Tuning a nanobody against the chloroplast ATP synthase epsilon chain

A glutamate on a helix of the chloroplast ATP synthase epsilon chain sits at the heart of this site, ringed by hydrogen bonds from a designed nanobody. The structures and binding changes described here are computer predictions, not laboratory observations.

Target: MSFQVRIIAPNGIIWDSEAEEIILSTNTGKIGVLTNHTSLLTGLDIGTIRIRALNNQWNTLALMSGFAVIKDNVATIIVSEAENGANIKSEEAQTQLEEAKSYFNTAKGTKNEVEANLAVKRAETRLKASQNL

Starting nanobody: QVQLVESGGGLVQAGGSLRLSCAASGRTDDIYYMAWFRQAPGKEREFVAAVAFGGNTYYADSVKGRFTISRDNAKNTVFLQMNSLKPEDTAVYYCAAFRVLNNPRNADYVDYWGQGTQVTVSS

Here is the predicted structure of the unmutated complex.
Amino acid sequence: MSFQVRIIAPNGIIWDSEAEEIILSTNTGKIGVLTNHTSLLTGLDIGTIRIRALNNQWNTLALMSGFAVIKDNVATIIVSEAENGANIKSEEAQTQLEEAKSYFNTAKGTKNEVEANLAVKRAETRLKASQNL
Amino acid sequence: QVQLVESGGGLVQAGGSLRLSCAASGRTDDIYYMAWFRQAPGKEREFVAAVAFGGNTYYADSVKGRFTISRDNAKNTVFLQMNSLKPEDTAVYYCAAFRVLNNPRNADYVDYWGQGTQVTVSS
């Protein structure tokens, strides 16, 4: 049994495929969605989405912020940014995480602290996605 | 507001070298990445190279080993040394600056673009 998953960002449709399961990172925790899930509208934090395809393989994407609508066996995910982990070089994502942490260390206690913390969360998410975690 | 001005483009024979410069002016204190992108006729704008404020560099696979990006933080200037040029490197080269620490390979995160400078590599 399967359902359609669509991930939409301002630059277009990033993912549009059938899945047997997805794991979403919501603002209240991670949730799993299977076929025939009840209708749901939820906010999404910066985090990964994991998608189990019909061939039982997992794909992991980095999502920034947005929301998911689940109804009628379709999961529609609308986010400010989405990136397929297969397109992320893990070594670069690791370097970018180190850069973000260094920036955060200089930004603590300043007006830039919130932005710097978000940069760390984005970099962590991209690294996880690149590792298919 | 940031303004980017490129220079150093021109016509060169295959195997030759060029050095591009891009000077940033205005409110530059929150620029984290400076980068070069290029656009050949009929193609989409593509990433070439980027350098972070701290010095880490990123290169497209097609230019790695031939191009070197560097940055003078005191002058807010980025340079692209292009060696072993090929006809495939012919394009308009755009300087780019990023305020948000994100993926420097993705043109959608560029906050400021330069006007571009033409590089033509003849065979």

That glutamate is target E99, and its partners are binder Y33 in the CDR1 loop and N56 and Y58 in CDR2. CDR3 supplies most other contacts. Each variant is built on the best design so far, the current lead.

With Y32T, F98Q, L101I and A107P, the nanobody's predicted hold tightens, and this becomes the current lead. In CDR1, T32 rests against target Y103, whereas the tyrosine only grazed target E99. In CDR3, I101 keeps the leucine's contacts with target E99, A100 and Y103 but loses a backbone hydrogen bond to R122, while binder P104 settles against target Q96. Binder positions 98 and 107 make no lasting contact. Better packing may explain the gain, but no single mutation can claim it.

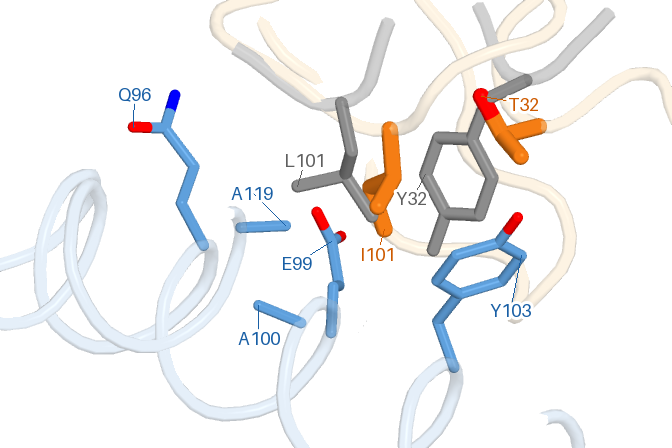
L101I and Y32T near target E99, A100 and Y103, with old side chains gray, new ones orange and target residues blue. Throughout, dashed lines are the polar contacts of just the one model drawn; the discussion ignores those that don't recur across predictions.

The V110Y form is predicted to outperform the current lead and replaces it. Neither side chain at this CDR3 position steadily touches the target, so the effect is probably indirect: binder N102 gains a hydrogen bond to target R122, and binder N56 gains packing against target E99.

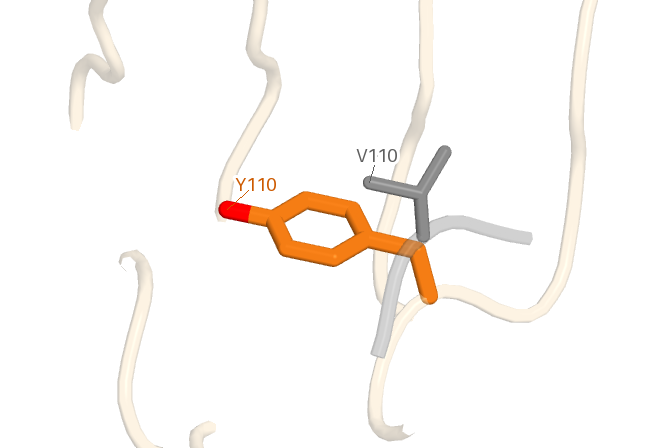
V110Y, with no target residue close enough to draw.

V100I, N102T, R105N and Y109E versus the current lead: far weaker in the model, with no reliable placement on the target. The original CDR3 residues contact target E115, R122, E92 and E81, respectively. Losing the salt bridge to E92 and putting an acid beside E81 are both plausible causes.

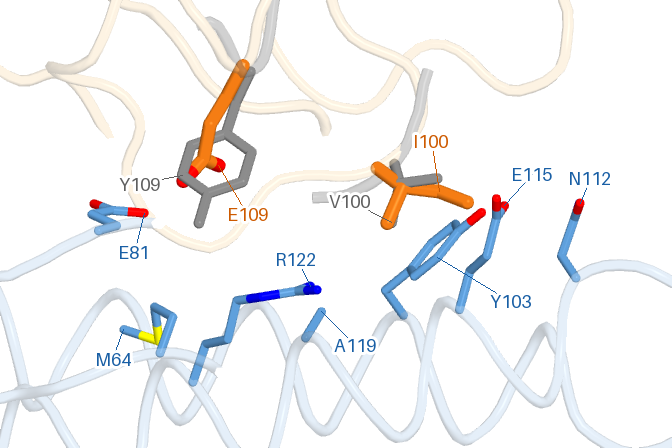
V100I and Y109E laid onto the earlier pose, near target E81, Y103 and E115.

With T32V, R99L, N106R and Y109F, the modelled hold loosens. Binder V32 still meets target Y103, but in CDR3, L99 gives up a salt bridge to target E115, and R106 and F109 lose their predecessors' hydrogen bonds to target E81. Binder N102 switches from target R122 to E81. The polar losses may outweigh the contacts gained elsewhere.

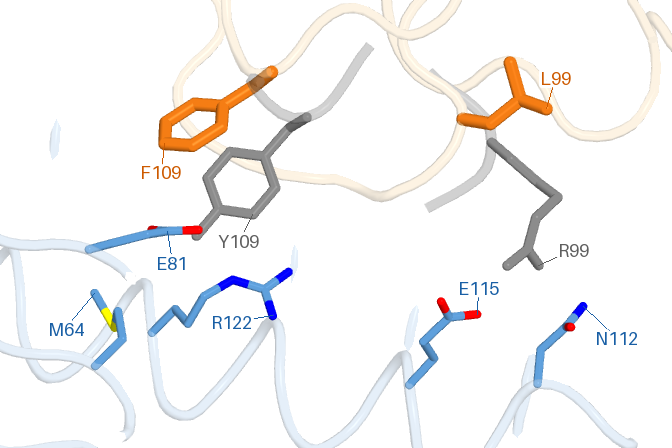
Y109F and R99L near target E81, E115 and R122.

The Y58G form is predicted to perform far worse than the current lead, and its position on the target becomes uncertain. The CDR2 tyrosine lies along target E92, Q96 and E99 and hydrogen bonds to E99. Glycine offers neither ring nor hydroxyl, so it likely removes an anchor.

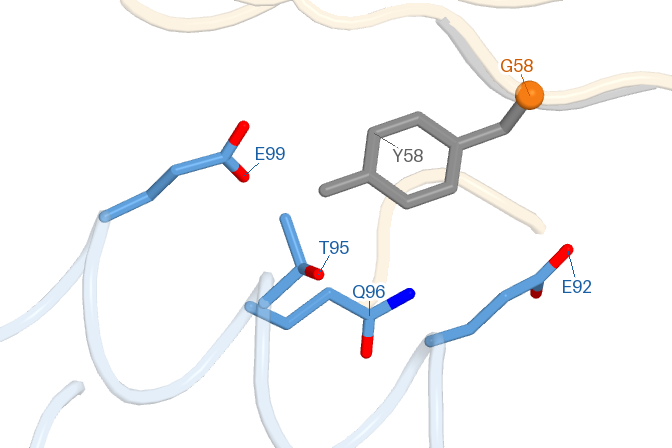
Y58G laid onto the earlier pose, near target E92, Q96 and E99.

R105E comes out far weaker than the current lead in the prediction. This CDR3 arginine forms a salt bridge with target E92, despite sitting near the positive target K89. Glutamate puts a negative charge beside E92, apparently turning attraction into repulsion.

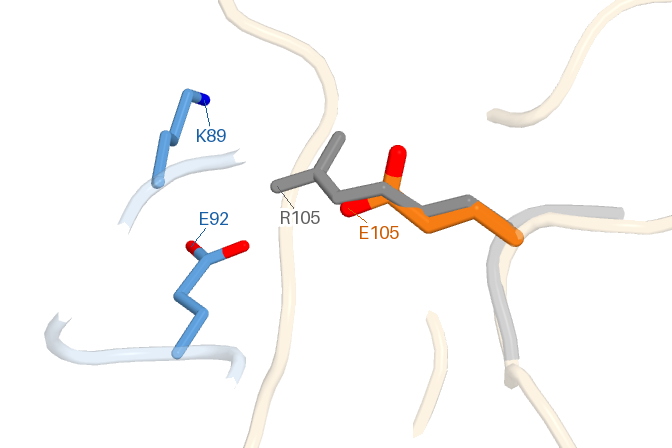
R105E beside target K89 and E92.

With Y109N, the computed hold is essentially unchanged, so the current lead keeps its tyrosine. That CDR3 residue leans on target E81 and hydrogen bonds to it, while asparagine makes no stable contact. An interaction can look useful and yet seem to contribute little.

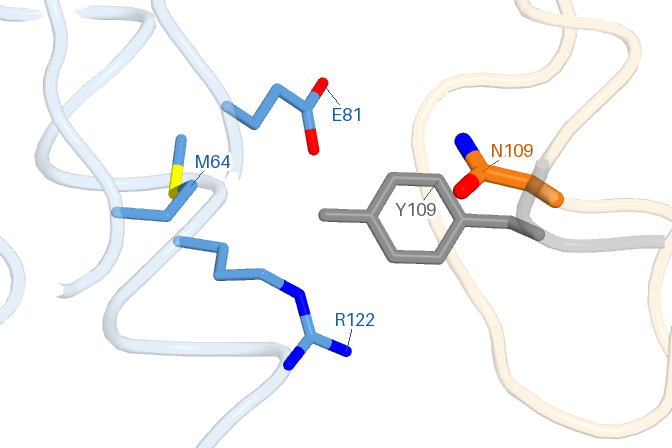
Y109N near target M64, E81 and R122.

The N103Y form fares far worse than the current lead in the model. The new CDR3 tyrosine lies against target R126, as the asparagine did, but binder N102 and N106 lose their hydrogen bonds to target R122 and E81. The bulky ring may push its neighbours out of position.

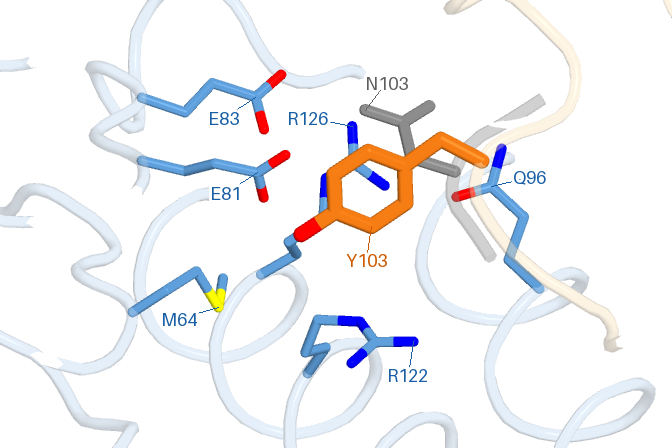
Binder N103Y near target E81, R122 and R126.

N102Y versus the current lead: far weaker predicted binding. This CDR3 position trades its hydrogen bond to target R122 for one to E83 and spreads across M64, R122 and R126. Binder N103 also gains a bond to target E83, but binder V100 leaves target E115 and binder Y109 loses its bond to target E81. The added contacts may come at the expense of the loop's overall fit.

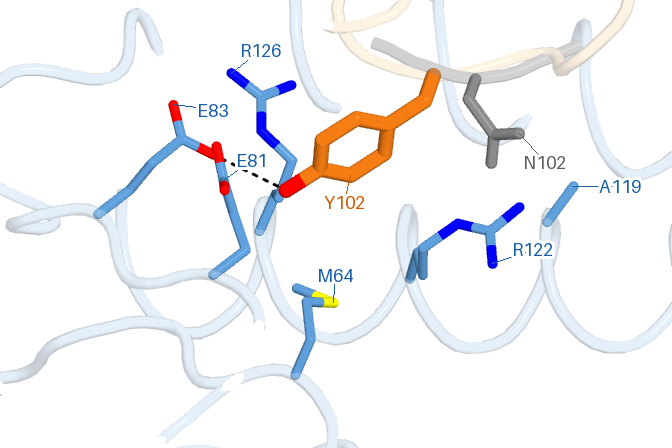
N102Y among target M64, E83, R122 and R126.

With N56S, the predicted grip slackens. Serine preserves this CDR2 position's hydrogen bond to target E99 but loses the close fit against T95 and E99, probably because it is shorter. The bonds from binder N102 and N106 to target R122 and E81 also disappear.

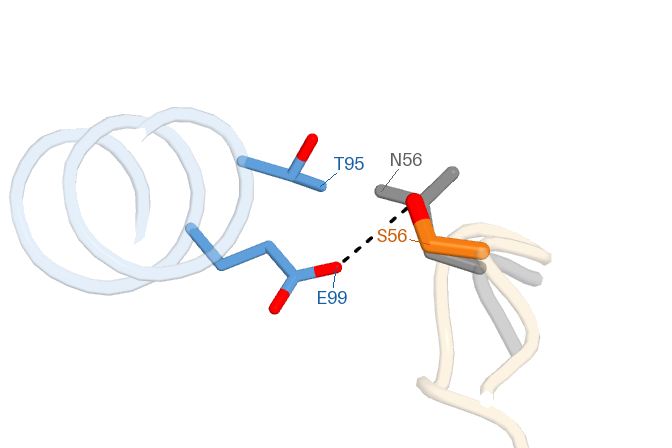
N56S beside target T95 and E99.

The form carrying V100T and D108S, both in CDR3, is predicted to perform better and becomes the current lead. Valine sat against target E115, whereas threonine only skims E115 and Y103, and binder position 108 has no steady contact either way. Binder Y33 and the I101 backbone gain hydrogen bonds to target Q96, and binder N102 meets target A119, although binder R99 loses its salt bridge to target E115. The loop may seat better, and shedding a negative charge may suit this acidic site, but the mutations are not tested separately.

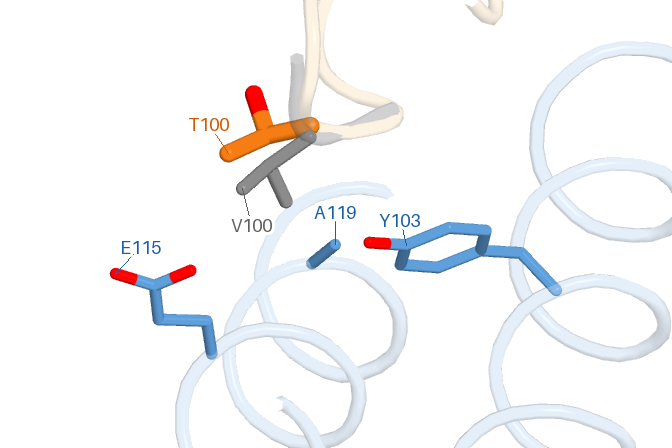
V100T near target Y103, E115 and A119.

I101L, set against the current lead, is computed to be far weaker. Leucine still covers target E99, A100 and Y103, but the new hydrogen bonds to Q96 vanish, and binder R27 comes near the like-charged target K111. Isoleucine branches closer to the backbone, which may help hold CDR3 in a favorable shape.

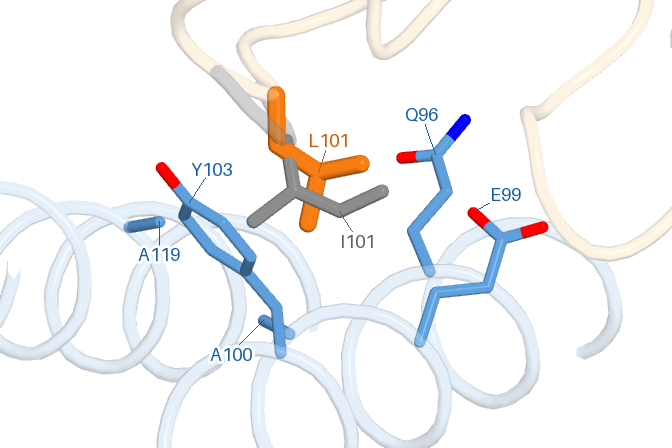
I101L near target Q96, E99, A100 and Y103.

With Y58K and N102R, the predicted hold loosens sharply, and no dependable binding arrangement emerges. Lysine replaces the CDR2 ring that lay along the target helix, while arginine brings positive charge to a CDR3 position that bonded to the positive target R122. Either could be responsible.

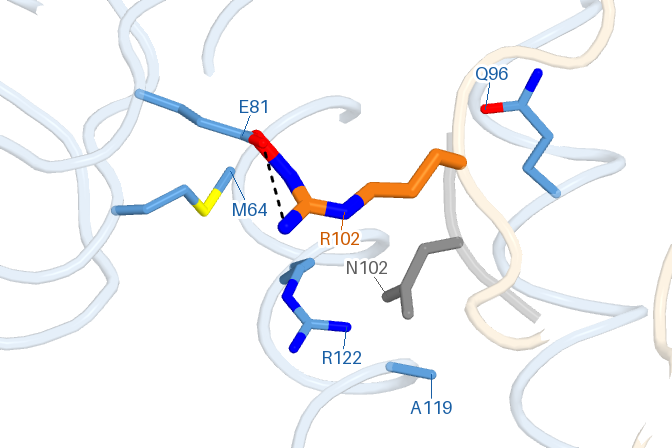
N102R near target E81, A119 and R122.

The variant with Y59N, I101K, R105V and Y109K is expected to perform far worse than the current lead, and the model cannot place it with confidence. Binder Y59 in CDR2 only brushed target K89 and E92, and Y109 has already tolerated one replacement. Suspicion therefore falls on putting a charge at the snug position 101 and removing the R105 salt bridge, though neither is isolated here.

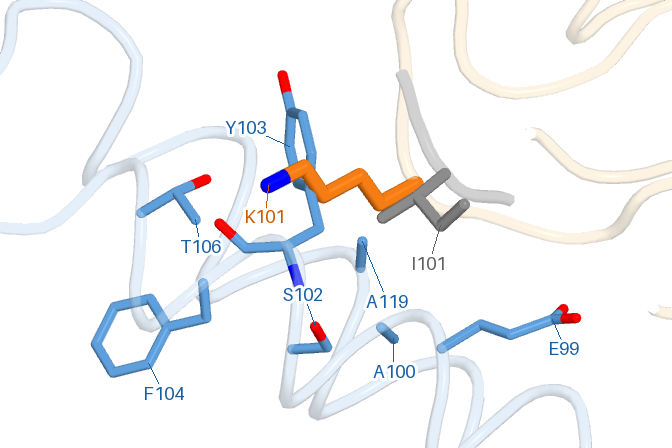
I101K laid onto the earlier pose, near target E99, A100 and Y103.

T32S with R105E versus the current lead: far weaker, by prediction. Serine loses the CDR1 contact with target Y103, and glutamate again faces target E92. The nanobody shifts, and its hydrogen bonds to target Q96 break. Given the earlier R105E result, charge reversal could be enough, leaving the cost of T32S unknown.

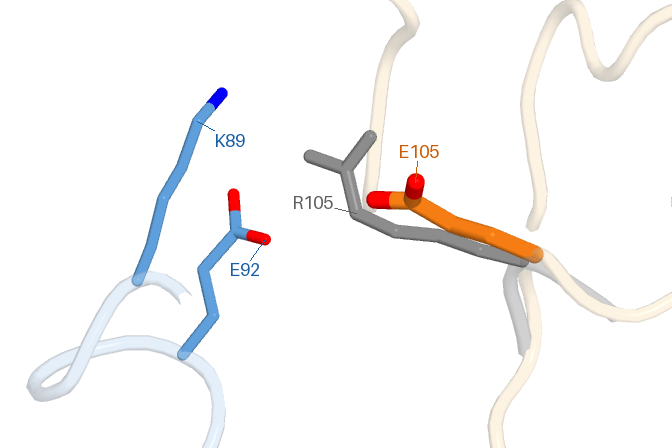
R105E near target K89 and E92.

With N103G, the modelled hold loosens greatly. In the current lead, this CDR3 asparagine hydrogen bonds to target E83 and rests on R126, while glycine merely grazes Q96. Binder Y33 and I101 lose their bonds to target Q96, and binder N56 its packing against target E99. Glycine's flexibility may unsettle the wider interface.

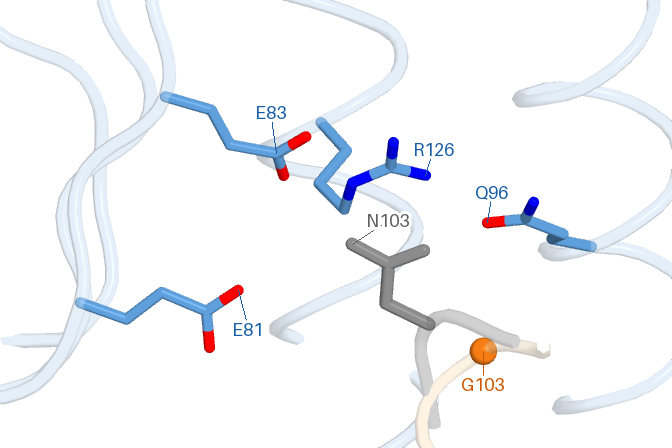
Binder N103G near target E83, Q96 and R126.

The best design overall carries Y32T, F98Q, V100T, L101I, A107P, D108S and V110Y. It is predicted to bind far better than the starting nanobody, with a confidently modelled interface.

Final nanobody: QVQLVESGGGLVQAGGSLRLSCAASGRTDDITYMAWFRQAPGKEREFVAAVAFGGNTYYADSVKGRFTISRDNAKNTVFLQMNSLKPEDTAVYYCAAQRTINNPRNPSYYDYWGQGTQVTVSS

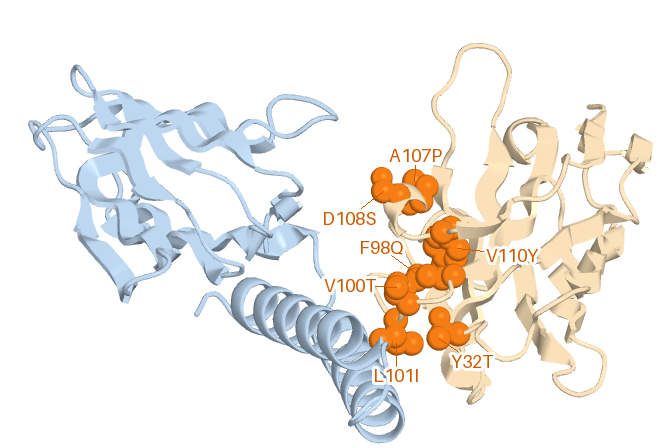
The final complex, with the target pale blue, the binder pale orange and side chains that differ from the start as orange spheres.

The predictions favor a binder that combines close packing with hydrogen bonds along the target helix from E92 to Y103. On the nanobody, that means tyrosine at 58 and asparagine at 56, joining Y33 around target E99, with isoleucine at 101 against target A100 and Y103 and a positive arginine at 105 facing target E92. Compact, polar asparagines at binder 102 and 103 suit the patch around target R122, R126 and E83, while binder 109 appears more forgiving.

The predictions disfavor an acid at binder 105, bulky rings at 102 or 103, glycine at 58 or 103, and a shorter side chain at 56. At 101, shape seems to matter as well as hydrophobicity, since even leucine is a poor substitute in the best design.